# Fitting a nanobody to a helical face of ENPP4

This site on human ENPP4 poses a mixed chemical problem. Its helices display acidic and basic side chains beside glutamine, leucine and methionine, so a binder has to cover nonpolar surface without leaving buried polar groups unpaired.

Target sequence: LPPKLLLVSFDGFRADYLKNYEFPHLQNFIKEGVLVEHVKNVFITKTFPNHYSIVTGLYEESHGIVANSMYDAVTKKHFSDSNDKDPFWWNEAVPIWVTNQLQENRSSAAAMWPGTDVPIHDTISSYFMNYNSSVSFEERLNNITMWLNNSNPPVTFATLYWEEPDASGHKYGPEDKENMSRVLKKIDDLIGDLVQRLKMLGLWENLNVIITSDHGMTQCSQDRLINLDSCIDHSYYTLIDLSPVAAILPKINRTEVYNKLKNCSPHMNVYLKEDIPNRFYYQHNDRIQPIILVADEGWTIVLNESSQKLGDHGYDNSLPSMHPFLAAHGPAFHKGYKHSTINIVDIYPMMCHILGLKPHPNNGTFGHTKCLLVDQWCI

Starting nanobody: EVQLVESGGGVVQPGRSLRLSCAASGFTVSSNWMGWVRQAPGKGLEWIGDIYSGGSRFYNPSLKSLVTISRDDSTNTLYLQMNSLRAEDTAIYYCATGTDYYSYGFDYWGKGTLVTVSS

Backbone model:
């Protein structure tokens, strides 16, 4: 009878999609559970960093996954979404599935959640899928439910990741009502199938389910480009990441590179690493480059070329367009309760509480989420 | 009133194929999950597979290479295609549904249709 938790992420699901589109299946899920209308995510508002923040409760500077593209000058290692398997990158924190499966008579399962196909501290998820975006949601769900239902020791913590609506948000932009309506309708159908499958298998009554996301999406435009080549020659720096937060490794004196960039565009902030605003909690890691460029919302940093994206994310985490939502259902959660806001790092200590795990030191605040839980006083 | 009527059963030779139909009334086949279950003589119920409102399909692993579930929303009908039939596939085949969000398992069952696989 150990508590069980399934954590589901639909990548790029902007919080206000819930107000602007119809979700009959998700609304039924919420009606019988809880909703957090806005989750304030971590800066930068990118996929790998925010997924790792959910499962570690840490800011990016603390868990070490500071962007989707990273470079380590000492080891000469590169990280990208196609080159993410070296444990070196992930080992600065301990994700919840590692802590969970090291308990007696517990295992963890994962269907595509970032990092779950990597051995972190020499420990890989007990059951996992190697990442492959071509694997259908049905197959991911089948594997997760099979593992939840048939494993010894039992799977008590499971994760499920899906690439939409992020992929379509980039392609069409969040303001394309016709295309986004079709995409979001399909996602609601998948949520319906998830809930129905859990009910059919007899898992629904005793499984806690969190449906959340890593970030939102904002509209981009060919009219809002920042041409980096017009401001600085390529020879003066190595480009580690480009947009909307560019990571710049100077090849010459850093102050000289900074001075060439600081007046490049009124729609971009240029920071020396030590001058990055404290509210970002994005400074104290060697993987953060000496200069970063932060575009204003909806602006795209390019290298003398047009952008193909009509939507993007990665911007300042104070922007409502960057915020996802969180919904949850299960024996640990109230029924029909709505909460306005939590921080994405608060999810980790809440999950640890539900699973009876001792959290590692983290940046989350359990008090922010205790009103969601039936076993807590909400004062 | 929820009703489920199976048809298409009968006597077939081993190695042949058969398609069973389930006509639904009183609800829409795509409104929740539906499935097929069989009962061989003197045996318990054996789950064959399900189809969910969003179109996802899941099968008993021992049968998945032999069966396909589909539906036609315009005729409100659920189908079970069975291939390479064997004598052990002789059973009464039931169509079943959970009809709304609050259902667990199958709330309503048809009366079944007999399939006999015999040379």
């Amino acid at each position: 009878l150990p508590p069980k938790l399934l954590l589901v992420s639909f990548d790029g699901f902007r919080a206000d999609y819930l107000k602007n589109y119809e979700f009959p299946h998700l609304q039924n899920f919420i009606k019988e559970g809880v909703l957090v209308e806005h989750v304030k995510n971590v800066f930068i508002t990118k996929t790998f960093p925010n997924h790792y923040s959910i499962v570690t409760g840490l800011y990016e500077e603390s868990h070490g996954i500071v962007a989707n593209s990273m470079y380590d000058a000492v080891t000469k290692k590169h990280f990208s979404d196609s080159n993410d398997k070296d444990p070196f990158w992930w080992n600065e924190a301990v994700p919840i599935w590692v802590t969970n499966q090291l308990q007696e008579n517990r295992s963890s399962a994962a269907a595509m959640w970032p990092g779950t196909d990597v051995p972190i501290h020499d420990t890989i998820s007990s059951y996992f899928m190697n990442y492959n975006s071509s694997v259908s949601f049905e197959e991911r769900l089948n594997n997760i439910t099979m593992w939840l239902n048939n494993s010894n020791p039992p799977v008590t913590f499971a994760t499920l990741y899906w690439e939409e609506p992020d992929a379509s948000g980039h392609k069409y932009g969040p303001e394309d009502k016709e295309n986004m309506s079709r995409v979001l309708k399909k996602i609601d159908d998948l949520i319906g199938d998830l809930v129905q499958r859990l009910k059919m298998l007899g898992l629904w009554e005793n499984l806690n389910v969190i449906i959340t996301s890593d970030h939102g999406m904002t509209q981009c435009s060919q009219d809002r480009l920042i041409n980096l080549d017009s401001c600085i020659d390529h020879s003066y720096y190595t480009l580690i990441d480009l947009s909307p937060v560019a990571a710049i490794l100077p090849k010459i004196n850093r102050t000289e590179v900074y001075n060439k960039l600081k007046n490049c565009s009124p729609h971009m902030n240029v920071y020396l690493k030590e001058d990055i605003p404290n509210r970002f909690y994005y400074q104290h890691n060697d993987r953060i480059q000496p200069i970063i460029l932060v575009a204003d919302e909806g602006w795209t940093i390019v290298l003398n070329e047009s952008s193909q994206k009509l939507g993007d994310h990665g911007y300042d985490n104070s922007l409502p367009s960057m915020h996802p939502f969180l919904a949850a259902h299960g024996p640990a959660f109230h029924k029909g309760y709505k909460h306005s806001t939590i921080n994405i790092v608060d999810i980790y200590p809440m999950m640890c509480h539900i699973l009876g795990l001792k959290p590692h030191p983290n940046n989350g605040t359990f008090g922010h989420t205790k009103c969601l839980l039936v076993d807590q006083w909400c004062i | 009133e929820v009703q489920l009527v199976e048809s298409g059963g009968g006597v077939v030779q081993p190695g042949r194929s058969l398609r069973l139909s389930c006509a639904a009334s009183g609800f829409t086949v795509s409104s929740n999950w539906m499935g097929w279950v069989r009962q061989a003589p003197g045996k318990g119920l054996e789950w064959i597979g399900d189809i969910y409102s969003g179109g996802s399909r899941f099968y008993n692993p021992s049968l998945k290479s032999l069966v396909t579930i589909s539906r036609d929303d315009s005729t409100n009908t659920l189908y079970l295609q069975m291939n390479s039939l064997r004598a052990e596939d002789t059973a009464i085949y039931y169509c079943a549904t959970g009809t709304d969000y609050y259902s667990y398992g199958f709330d309503y069952w048809g009366k079944g249709t007999l399939v006999t696989v015999s040379s």

Every structure and binding verdict here comes from computation rather than experiment. Numbering is sequential along each chain, not an antibody scheme, and the incumbent is the best design so far.

At the start, binder W33 lies against target Q196, K199 and M200. The binder's CDR2 loop gathers around target D193 and R197, while CDR3 reaches target E32, K199 and E205.

## Trial 1: W33->D, D50->F, F58->T, G105->Y, F106->M

This variant is a drop, predicted to bind far worse. The edits remove the binder's W33 ring, its D50 salt bridge to target R197, and its F58 packing against target L141, N142 and R197. No reliable pose emerges. Losing so much aromatic surface is a plausible cause, but no single edit can be blamed.

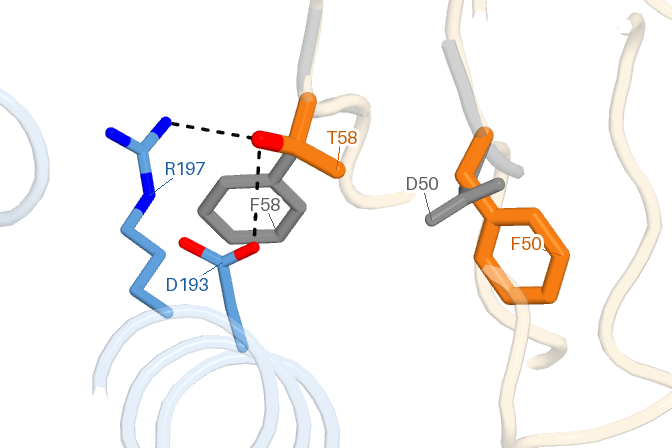
F58->T and D50->F near target D193 and R197, with the old binder overlaid on the new pose (old side chains gray, new ones orange, target blue). Throughout, dashed lines are the polar contacts of just the one model drawn; the discussion ignores those that don't recur across predictions.

## Trial 2: T99->K, G105->A, Y108->I

Basically, these edits push predicted binding downward. Binder G105 only grazes target K199 and M200, and none of the replacements holds a contact. Elsewhere, binder R57 gains a salt bridge to target E138 while binder D50 loses its own to R197, suggesting an indirect effect on how the loops sit.

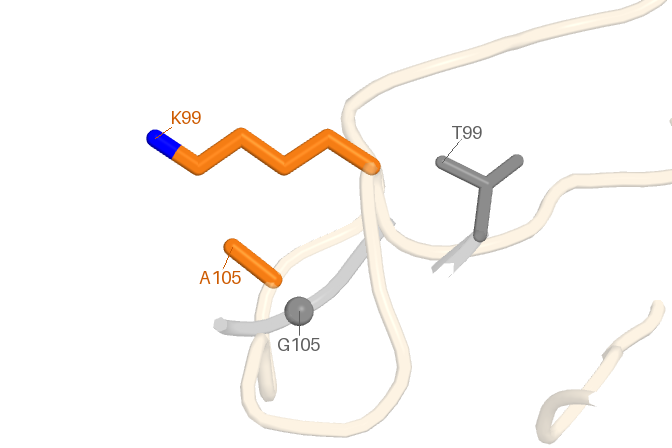
G105->A and T99->K, overlaid on the new pose, with no target residue close enough to draw.

## Trial 3: N32->T, S53->L, G55->H, F58->Y, F106->V

With these on the binder, predicted binding is far down versus the incumbent. The complex has no dependable pose. Leucine cannot reproduce the side-chain hydrogen bond from binder S53 to target Q196, and histidine may crowd the turn at binder G55, though neither effect is isolated.

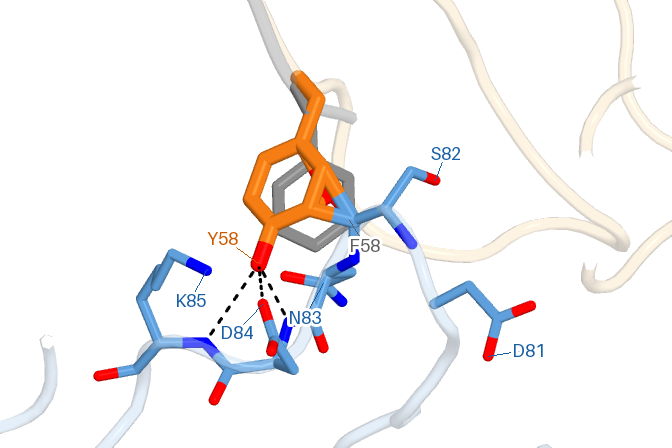
F58->Y, overlaid on the new pose, with target D81 through K85.

## Trial 4: N32->Y, T99->K, Y101->F, Y102->E, Y104->R

This variant is a keeper, predicted to bind slightly better, and all its edits carry forward. Binder positions 102 and 104 give up hydrogen bonds to target E32 and E205. The new F101 rests on target K199, and R104 on target G202.

Meanwhile, the binder backbone gains hydrogen bonds from S53 and G55 to target D193, and from G105 to target M200. These may narrowly outweigh the losses.

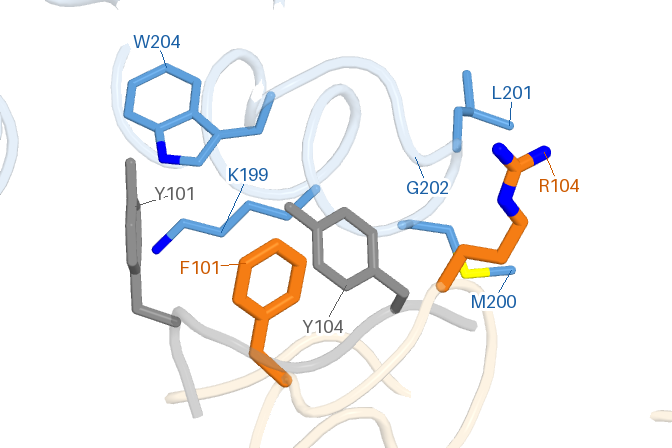
Y101->F and Y104->R, overlaid on the new pose, beside target K199 through G202 and W204.

## Trial 5: S53->Y

Basically, S53->Y pushes modelled binding downward. The tyrosine keeps hydrogen bonds to target D193 and Q196 and adds packing against H25, D189 and G192. However, the pose shifts: binder D50 and Y52 lose their polar links to target R197, and binder W33 leaves target K199. In this background, the extra bulk seems to cost more than it earns.

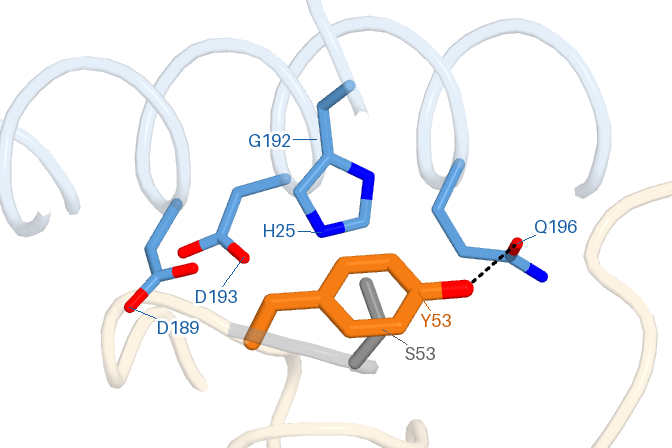
S53->Y among target H25, D189, G192, D193 and Q196.

## Trial 6: W33->Y

W33->Y on the binder sends predicted binding far below the incumbent's. Tryptophan spans target Q196, K199 and M200, whereas tyrosine yields no trustworthy pose. This lone edit suggests that aromaticity is not enough, and that the broad indole better covers those long side chains.

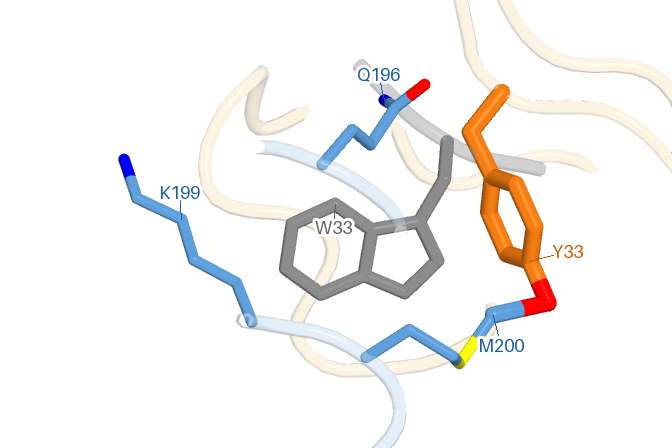
W33->Y beside target Q196, K199 and M200.

## Trial 7: E102->S

The E102->S variant is a keeper, predicted to bind better, and becomes the incumbent. Neither residue touches the target consistently, so contacts do not explain the gain. Removing a charge may change the loop's conformation or its electrostatic fit.

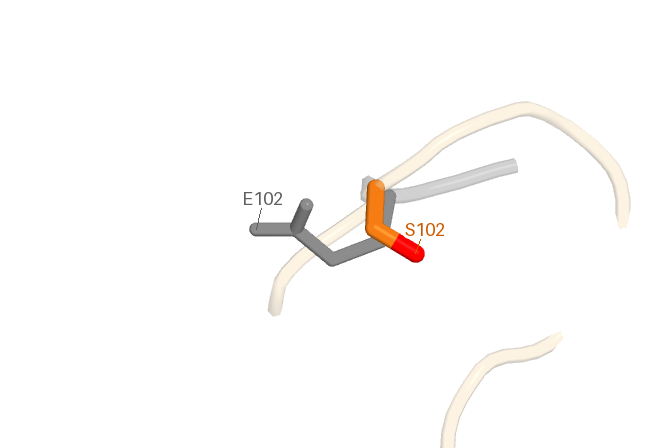
E102->S, with no target residue close enough to draw.

## Trial 8: R57->K, R104->I, G105->A

Basically, this set pushes predicted binding steeply downward. In the incumbent, binder R57 brushes target E138, R104 meets target G202, and G105 bonds to the backbone of target M200. The variant has no convincing placement. Alanine might restrict a backbone shape that glycine allows, but the other edits confound that reading.

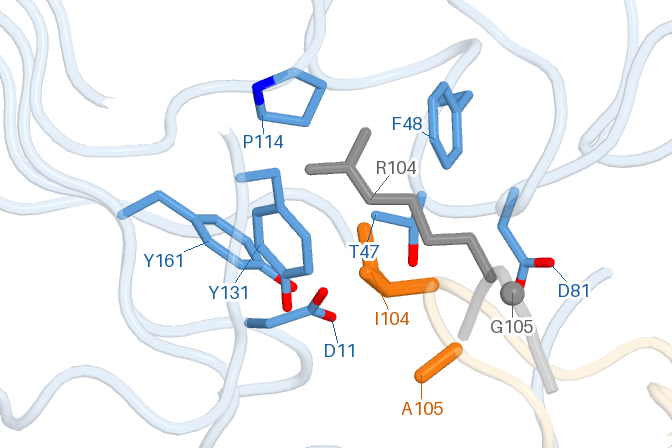
R104->I and G105->A, overlaid on the new pose, with target residues including T47, F48 and Y131.

## Trial 9: F101->Y, R104->I

This pair on the binder leaves predicted binding about flat, so the incumbent stays. Binder Y101 keeps target K199, adds W204 and hydrogen-bonds to E205, while binder I104 takes over the contact with target G202. The new hydrogen bond may merely repay the cost of displacing water.

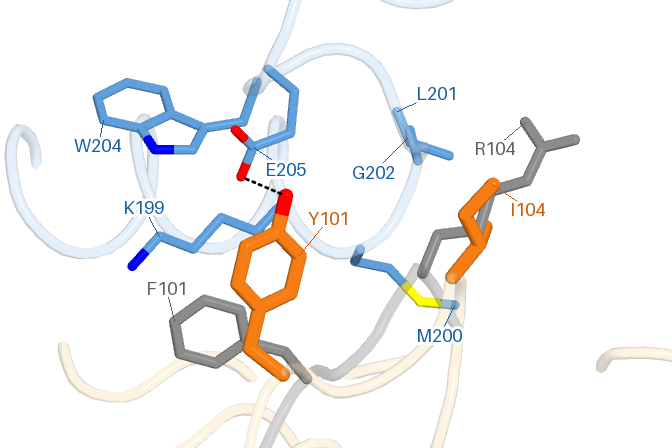
R104->I and F101->Y near target K199 through G202, W204 and E205.

## Trial 10: S53->Y, F101->Y, S102->Q, R104->I

This variant shows no real predicted gain or loss, and is not carried forward. Binder Y53 and Y101 both reach target H25, I104 covers target K199 and M200, and Q102 only skims K199. Binder R57 gains a salt bridge to target E138, but the polar links from binder D50 and Y52 to target R197 disappear. The trades appear to cancel.

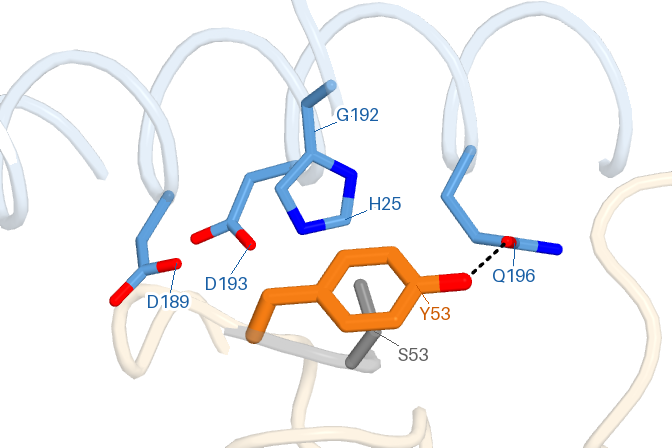
S53->Y with target H25, D189, G192, D193 and Q196.

## Trial 11: Y32->N, S102->E, R104->Y

Basically, these reversions push computed binding far downward. Binder E102 forms a salt bridge with target K199, and Y104 hydrogen-bonds to target E205. Yet the pose moves, taking binder W33 and F101 off K199 and breaking the backbone bond from G105 to target M200. Attractive new polar pairs apparently fail to cover those losses.

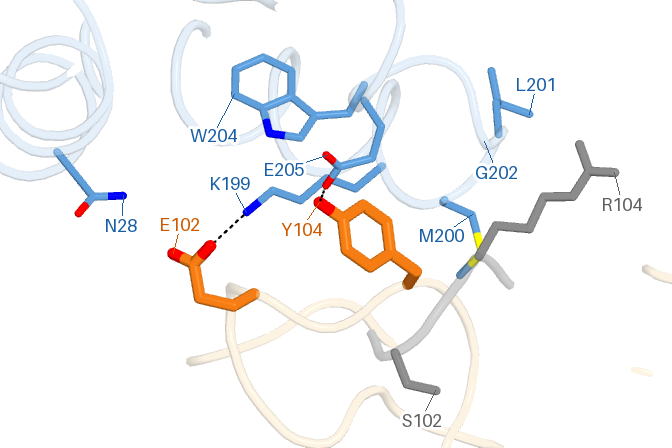
R104->Y and S102->E, overlaid on the new pose, with target residues including K199, M200 and E205.

## Trial 12: Y32->N, S102->E, R104->F

With these on the binder, predicted binding is down versus the incumbent. Binder F104 lies against target M200 and G202, while N32 and E102 make only glancing contact. The decline is milder than in trial 11, which differs only by a hydroxyl at 104. The restored glutamate may explain some of the remaining loss, consistent with trial 7.

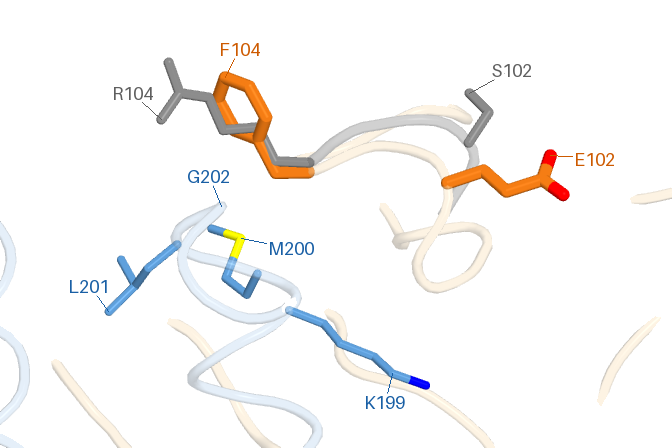
R104->F and S102->E beside target K199 through G202.

## Trial 13: S53->Y, T97->K, F101->Y, R104->I

This variant is a keeper, predicted to bind better, and is the new incumbent. In a shifted pose, binder Y53 covers target H25, D189, G192 and Q196, Y101 meets target N28, and I104 sits on target K199 and M200. Binder R57 pairs with target E138, and the S103 backbone bonds to target Q196. The polar links to target R197 are again lost, as is binder W33's contact with K199.

The only differences from trial 10 are lysine at binder 97 and serine at 102. Neither holds a target contact, so their influence is probably indirect, and it cannot be divided between them.

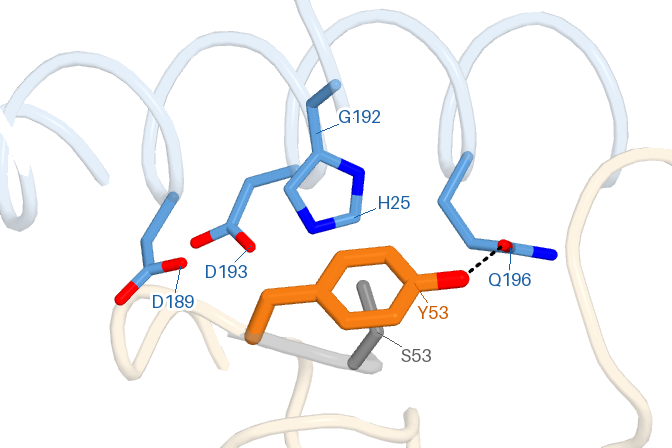
S53->Y against target H25, D189, G192, D193 and Q196.

## Trial 14: S56->H, R57->Y

Basically, this pair pushes predicted binding sharply downward, and the incumbent stays. Binder S56 hydrogen-bonds to target D193, and R57 complements the charge of target E138. With rings in their place, no credible pose remains, probably because the loop no longer fits these acids.

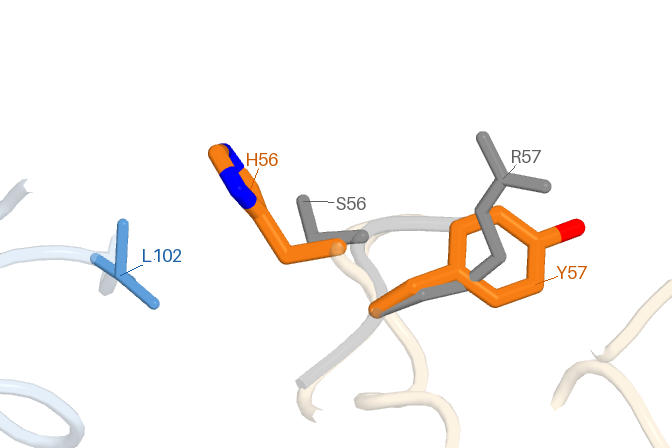
S56->H and R57->Y, overlaid on the new pose, with target L102.

## What this target wants

The best design comes from trial 13: EVQLVESGGGVVQPGRSLRLSCAASGFTVSSYWMGWVRQAPGKGLEWIGDIYYGGSRFYNPSLKSLVTISRDDSTNTLYLQMNSLRAEDTAIYYCAKGKDYSSIGFDYWGKGTLVTVSS

It carries N32->Y, S53->Y, T97->K, T99->K, Y102->S and Y104->I. It is predicted to bind far better than the start, with moderate confidence in the modelled interface.

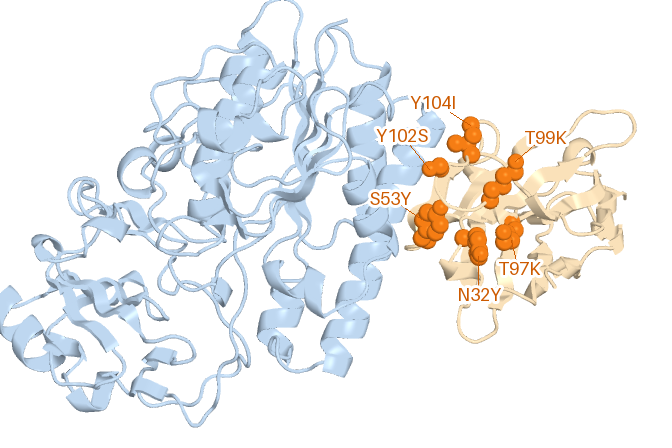
The final complex, with the target pale blue, the binder pale orange and changed side chains as orange spheres.

The predictions favor tryptophan at binder 33, over target Q196 and M200, and aromatic Y52 and F58 against target R197. They also favor a compact G54, G55, S56 turn on the binder that hydrogen-bonds to target D193, followed by R57 facing target E138.

Tyrosine at binder 53 and isoleucine at 104 supply packing, but improve predicted binding only in combination with other edits. At binder 102, serine is favored over glutamate.

The predictions argue against shrinking binder W33 and, on evidence from combined edits only, against bulk at 55 or 56 or replacing G105. They also favor judging each new contact by what it displaces elsewhere.